# Side-chain swaps in a minibinder against Q553D3

The target was the protein with UniProt accession Q553D3, possibly a single domain of it.

Target sequence: NRFKSVNELYSTELSYLNSLLILRDFYFIPMEVEARVTKLFKSEEINKVFSNLKSILQISTEITHLLEERLSVSPVKIGDIFVKFAPIFKIYVEYVNNFDKVAPQLKAMTENPQSKKFFSEQRNKSRVATDINSLLIMPVQRCPRYELLLREILKHTQEDHVEFKNIKSAYESIKDINKYINDR

Starting binder sequence: GSRVRLWIMVEGDSPEKLREFAERVIEEARKLAEKLGGKIRVEVTESGNQLFIVITIKGLTPEEAKEIAERLKELAEELAKKLGLEVWIIEEIRK

Here is the predicted structure of the unmutated complex.
């Protein structure tokens, strides 16, 4: 039903946000510290791995917050959020275009035993079994997943529902953004 | 207090004009925050022919937050037009 599909959008956004926070707090920030203090990493290596992750994190933080607010009010209205944010999602182009370079960069860095130990220690501290590569692919997958989630919500939204127009617009806007990201 | 956040995406073919846009918008935001006693945070991401700017100002009255949002949006739109850039702005005010 519609409620379940909207809740899935929210629950997967929260899970996505948590993954981005793990990347920031247990990898990006500690790696920047090591780059300054021990010289274990170079800034250019860190930037190649993470690209514009900080911007993506800010977007997900706000979307999560808005979804939480909207889910507490009846009727649930979330389509306008995605219509509003769709142009901003163009920022995902940079992340997606950089992604082919991430796995080779991480492999090169972990040839150094001290770096390999660092990644193992940070993974343990995060208490997440998922390795950094599996976390880093999530932004690549998120916009396509938004399209699928919005399509499912639209499927369960009757044409006379107050949200039908906005959900349809949201779906079409995200679909256009996914084409934009794919073409670049 | 109240918080205002502006999400600004600006796009154009000239890196110099993109940087001029960012510098002028951020400078005005810093001036307004200082004048009103707000705490400001700015994040900028440059990617190809795009800049993504997030301006957050905390510690405002609701009226001050609305005023800053309006003034920065107007400045950003006017400056983008003057410099031949495309701009998208999301403003968010939270108590």
């Amino acid at each position: 039903n519609r409620f379940k599909s909207v809740n899935e959008l929210y629950s997967t956004e929260l899970s996505y946000l948590n993954s981005l926070l793990i990347l920031r707090d247990f990898y990006f920030i500690p790696m920047e510290v090591e780059a300054r203090v021990t010289k274990l990493f170079k800034s250019e290596e860190i930037n190649k791995v993470f690209s514009n992750l900080k911007s993506i994190l800010q977007i997900s933080t706000e979307i999560t917050h808005l979804l939480e607010e909207r889910l507490s009010v009846s009727p649930v209205k979330i389509g306008d959020i995605f219509v509003k944010f769709a142009p901003i999602f163009k920022i995902y182009v940079e992340y997606v275009n950089n992604f082919d370079k991430v796995a080779p960069q991480l492999k090169a860095m972990t040839e150094n035993p001290q770096s390999k130990k660092f990644f193992s220690e940070q993974r343990n501290k995060s208490r997440v079994a998922t390795d950094i590569n599996s976390l880093l692919i999530m932004p690549v997958q998120r916009c396509p997943r938004y399209e699928l989630l919005l399509r499912e919500i639209l499927k369960h939204t009757q044409e006379d529902h107050v949200e039908f127009k906005n959900i349809k617009s949201a779906y079409e806007s995200i679909k256009d953004i996914n084409k934009y990201i794919n073409d670049r | 207090g109240s918080r205002v956040r502006l999400w600004i995406m600006v796009e154009g073919d000239s890196p110099e004009k993109l940087r001029e846009f960012a510098e002028r918008v951020i400078e005005e935001a810093r001036k307004l925050a200082e004048k009103l006693g707000g705490k400001i945070r700015v994040e900028v991401t440059e990617s190809g022919n795009q800049l993504f700017i997030v301006i957050t100002i905390k510690g405002l009255t609701p009226e001050e937050a609305k005023e800053i949002a309006e003034r920065l949006k107007e400045l950003a739109e006017e400056l983008a037009k003057k410099l031949g850039l495309e701009v998208w702005i999301i403003e968010e005010i939270r108590k």

All structures and outcomes here were computed, and none was measured in an assay.

## 1. Lysine at position 7

Lysine in place of the binder's Trp7, on the first strand, left predicted binding about the same. The starting design had no reliably modelled position on the target, whereas this candidate placed Lys7 in a salt bridge with target Glu62. That pairing brought no evident advantage, and the swap was not kept.

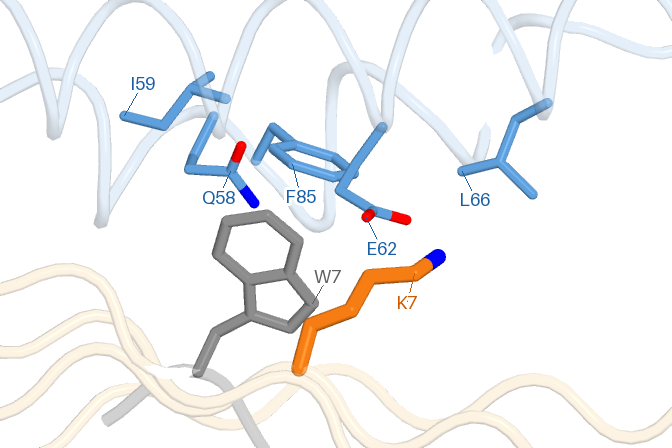
Lysine (orange) in place of binder Trp7 (gray), with target residues including Glu62 and Phe85 in blue. In every panel, a dashed line is a polar contact in that particular model; the text follows the consensus of the predictions, so the two can differ.

## 2. Valine at position 7, lysine at position 50

Valine in place of binder Trp7, together with lysine in place of Gln50, ranked worse than the start. Neither design could be placed on the target with confidence, so contacts offered no explanation, and neither swap could be blamed alone. Both were dropped.

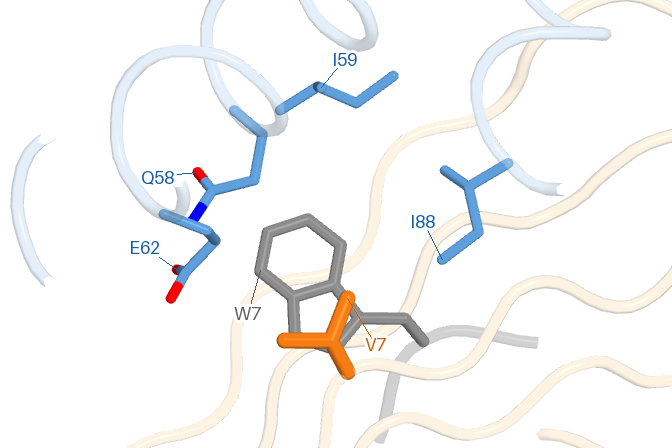
Valine in place of binder Trp7, with target Gln58, Ile59, Glu62 and Ile88.

## 3. Leucine at position 7

With leucine in place of binder Trp7, predicted affinity rose sharply. The previously uncertain complex now had a defined arrangement, with Leu7 against target Glu62 and Phe85. A medium-sized nonpolar side chain may have fitted this helical surface better than a bulky indole or a charged lysine. This candidate became the best design so far.

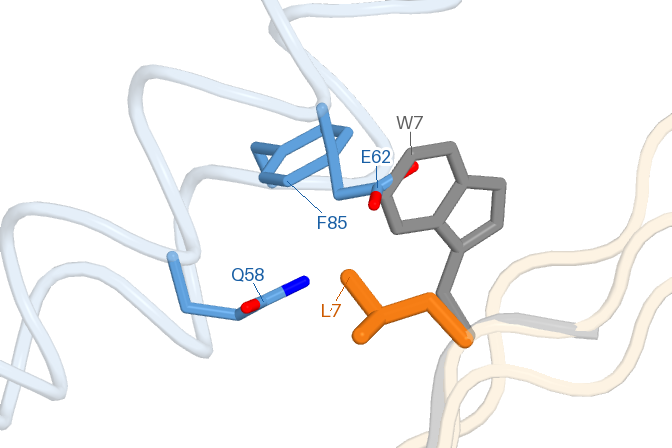
Leucine in place of binder Trp7, with target Gln58, Glu62 and Phe85 and the earlier binder superposed on the new pose.

## 4. Glutamate at position 47

Glutamate in place of Ser47, on the binder's second strand, brought a large predicted loss. Serine had only grazed target Asn52, Lys54 and Ser55, and with glutamate the binder's placement became uncertain. The longer side chain may have been hard to accommodate, though no reliable contacts showed this. Serine was retained.

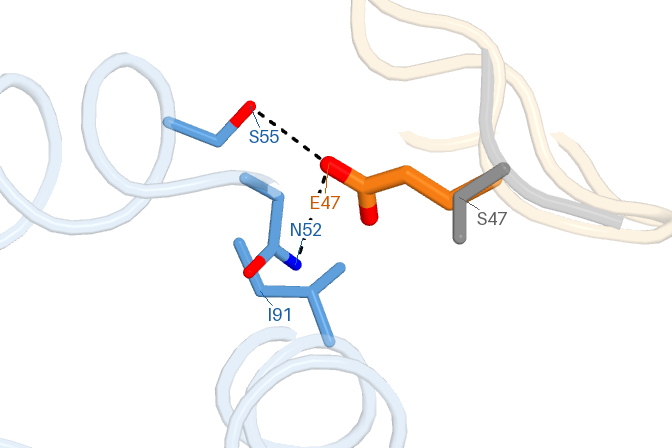
Glutamate in place of binder Ser47, with target Asn52, Ser55 and Ile91 and the earlier binder superposed on the new pose.

## 5. Valine at position 90

Valine in place of Ile90, on the binder's fourth strand, probably ranked worse. Isoleucine had touched target Lys84, Phe85 and Ile88; valine, one carbon smaller, reached only the first two. Among other shifts, binder Leu7 traded target Phe85 for Ile59. Thinner coverage of the nonpolar patch was a plausible cost, and isoleucine stayed.

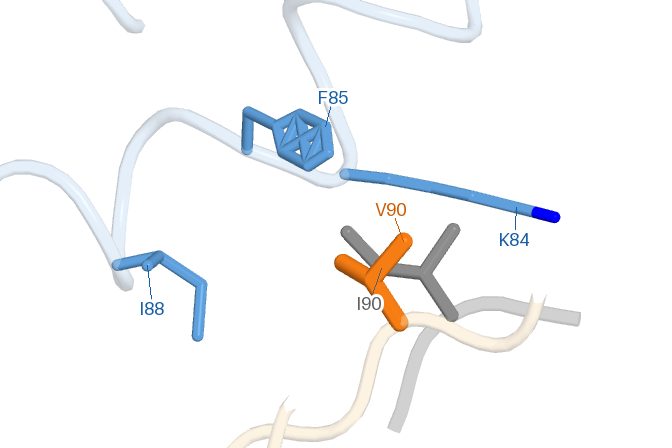
Valine in place of binder Ile90, with target Lys84, Phe85 and Ile88.

## 6. Tyrosine at position 45

Predicted affinity probably fell with tyrosine in place of Thr45, on the binder's second strand. Threonine's hydrogen bond to target Gln58 gave way to packing against Lys54 and Ser55, and binder Leu7 lost touch with target Phe85. The new contacts apparently did not repay the old, and the swap was set aside.

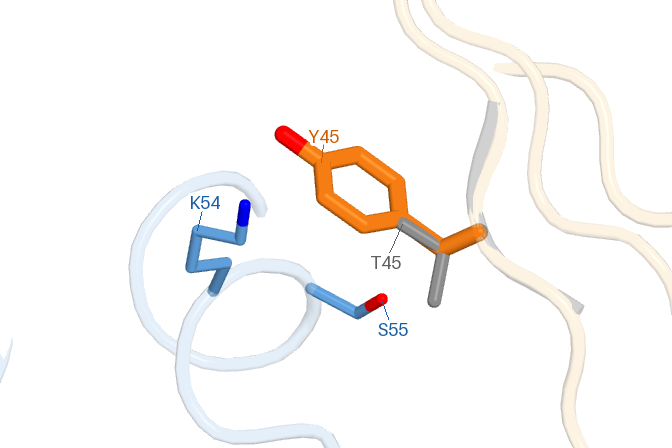
Tyrosine in place of binder Thr45, with target Lys54 and Ser55 and the earlier binder superposed on the new pose.

## 7. Aspartate at position 47

Aspartate in place of binder Ser47 was predicted to boost binding greatly. Where serine had made glancing contact, aspartate rested against target Asn52 and Lys54, hydrogen-bonding to the backbone of Lys54 and Ser55 and to the Ser55 side chain.

Here a target loop led into a helix. Backbone NH groups at a helix's start often lack partners, and a short carboxylate can cap them. Such geometry could explain why glutamate, with the same charge but an extra methylene, fared so differently. Asp47 joined Leu7 in the best design so far.

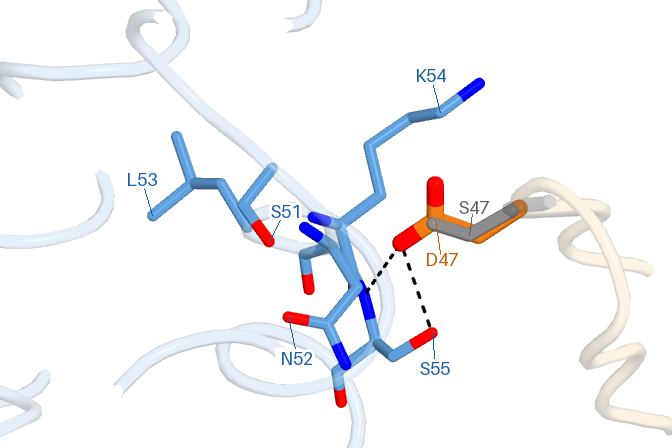
Aspartate in place of binder Ser47, with target residues Ser51 through Ser55.

## 8. Lysine at position 50

Lysine in place of Gln50, on the binder's third strand, ranked about level with the best design so far. It preserved contact with target Ile91 but exchanged hydrogen bonds to Ser55 and Glu94 for a salt bridge with Glu94. The exchange appeared roughly even and was not adopted.

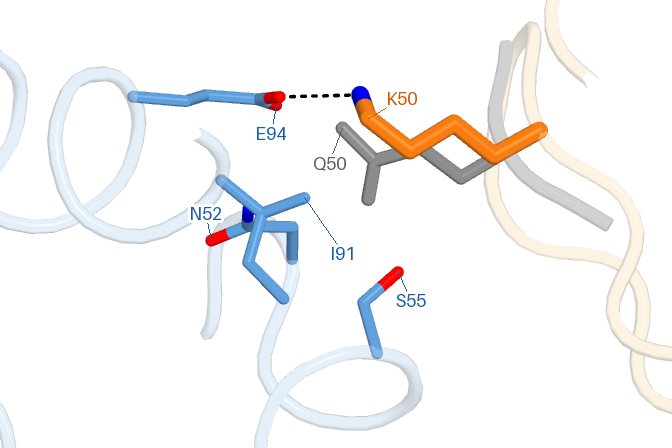
Lysine in place of binder Gln50, with target Asn52, Ser55, Ile91 and Glu94.

## 9. Phenylalanine at position 50

Predicted affinity held steady with phenylalanine in place of binder Gln50. The ring still lay against target Ile91 but gave up both of glutamine's hydrogen bonds, suggesting that they added little or that nonpolar contact compensated. Glutamine remained.

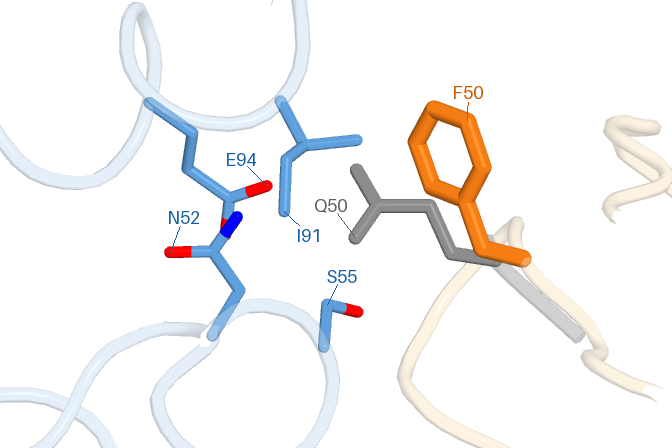
Phenylalanine in place of binder Gln50, with target Asn52, Ser55, Ile91 and Glu94.

## 10. Lysine at position 5

Lysine in place of Arg5, on the binder's first strand, made no clear difference to predicted binding. The salt bridge with target Glu62 survived while contact with His65 disappeared, so charge seemed to matter more than shape. The swap was not carried forward.

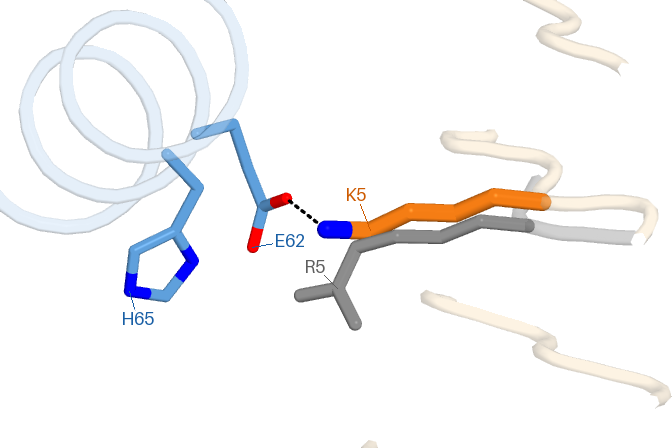
Lysine in place of binder Arg5, with target Glu62 and His65.

## 11. Arginine at position 50

The candidate with arginine in place of binder Gln50 was predicted to bind more tightly. Arginine kept the hydrogen bond to target Ser55 and the contact with Ile91, lost the bond to Glu94, and approached the like-charged Lys90. Binder Asp47 also lost its bond to the backbone of target Lys54. These contacts did not explain the gain, nor did charge alone, since lysine had been neutral. Arg50 entered the best design so far.

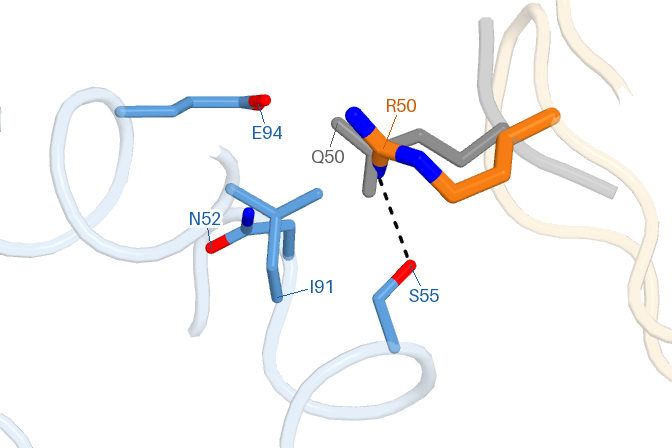
Arginine in place of binder Gln50, with target Asn52, Ser55, Ile91 and Glu94.

## 12. Tyrosine at position 88, glutamate at position 90

Tyrosine in place of Trp88 and glutamate in place of Ile90, both on the binder's fourth strand, were together predicted to diminish binding severely. Tyrosine kept target Ile88, exchanged Lys90 for Pro87, and hydrogen-bonded to the Lys84 backbone. Glutamate still touched target Lys84 and Phe85 but lost Ile88. A carboxylate on this nonpolar patch may have been costly to desolvate, although the two swaps' effects could not be separated. Neither was kept.

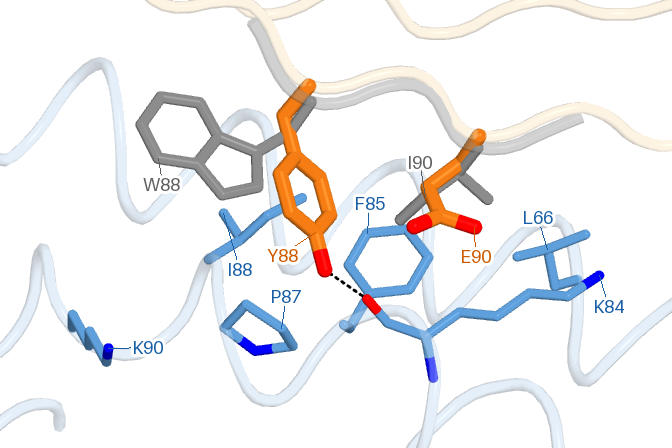
Tyrosine and glutamate in place of binder Trp88 and Ile90, with target residues including Lys84, Phe85, Pro87, Ile88 and Lys90.

## 13. Arginine at position 7, tyrosine at position 88

With arginine in place of Leu7 and tyrosine in place of Trp88, the binder was predicted to bind far more weakly. Arg7 left target Phe85 for Leu66 and formed a salt bridge with Glu62, while binder Arg5 switched from target Glu62 to Glu69. Tyrosine retained tryptophan's partners and added target Pro87. Losing leucine's nonpolar contact was one possible cause, but tyrosine, never tested alone, could also have contributed. Both swaps were discarded.

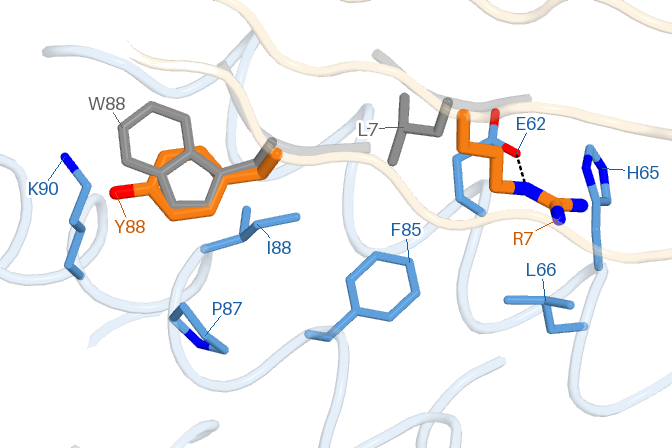
Arginine and tyrosine in place of binder Leu7 and Trp88, with target residues including Glu62, Leu66, Phe85, Pro87 and Ile88.

## 14. Threonine at position 52

Threonine in place of Phe52, on the binder's third strand, ranked far worse. The ring had spanned target Ser55, Gln58 and Ile59, whereas threonine reached only Gln58. Binder Leu7, Met9 and Glu11 also lost their respective contacts with target Phe85, Ile91 and Lys90, suggesting that the ring helped seat the neighbouring strand. Phenylalanine stayed.

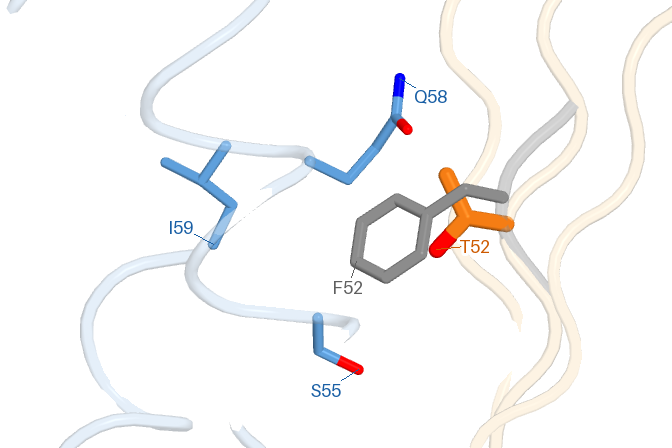
Threonine in place of binder Phe52, with target Ser55, Gln58 and Ile59.

## What the predictions favored

The best design overall was candidate 11, which carried Leu7, Asp47 and Arg50 and ranked far better than the start.

Final binder sequence: GSRVRLLIMVEGDSPEKLREFAERVIEEARKLAEKLGGKIRVEVTEDGNRLFIVITIKGLTPEEAKEIAERLKELAEELAKKLGLEVWIIEEIRK

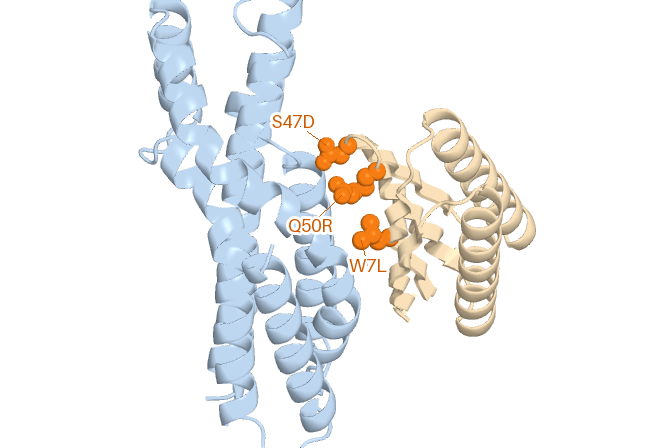
The final complex, with the target pale blue, the binder pale orange and the side chains that differ from the start as orange spheres.

The predictions favored a nonpolar centre, with binder Leu7, Phe52 and probably Ile90 covering target Ile59, Phe85 and Ile88. Binder Met9 and Trp88 added packing but were never varied alone. At the edges, the binder did best with aspartate at 47 beside the start of a target helix, arginine at 50 and probably threonine at 45, while either arginine or lysine served at 5, opposite target Glu62.

The predictions argued against tryptophan or lysine at binder position 7, the longer glutamate at 47 and a small polar side chain such as threonine at 52. They also disfavored tyrosine at 88 combined with a charge in the nonpolar centre, whether arginine at 7 or glutamate at 90.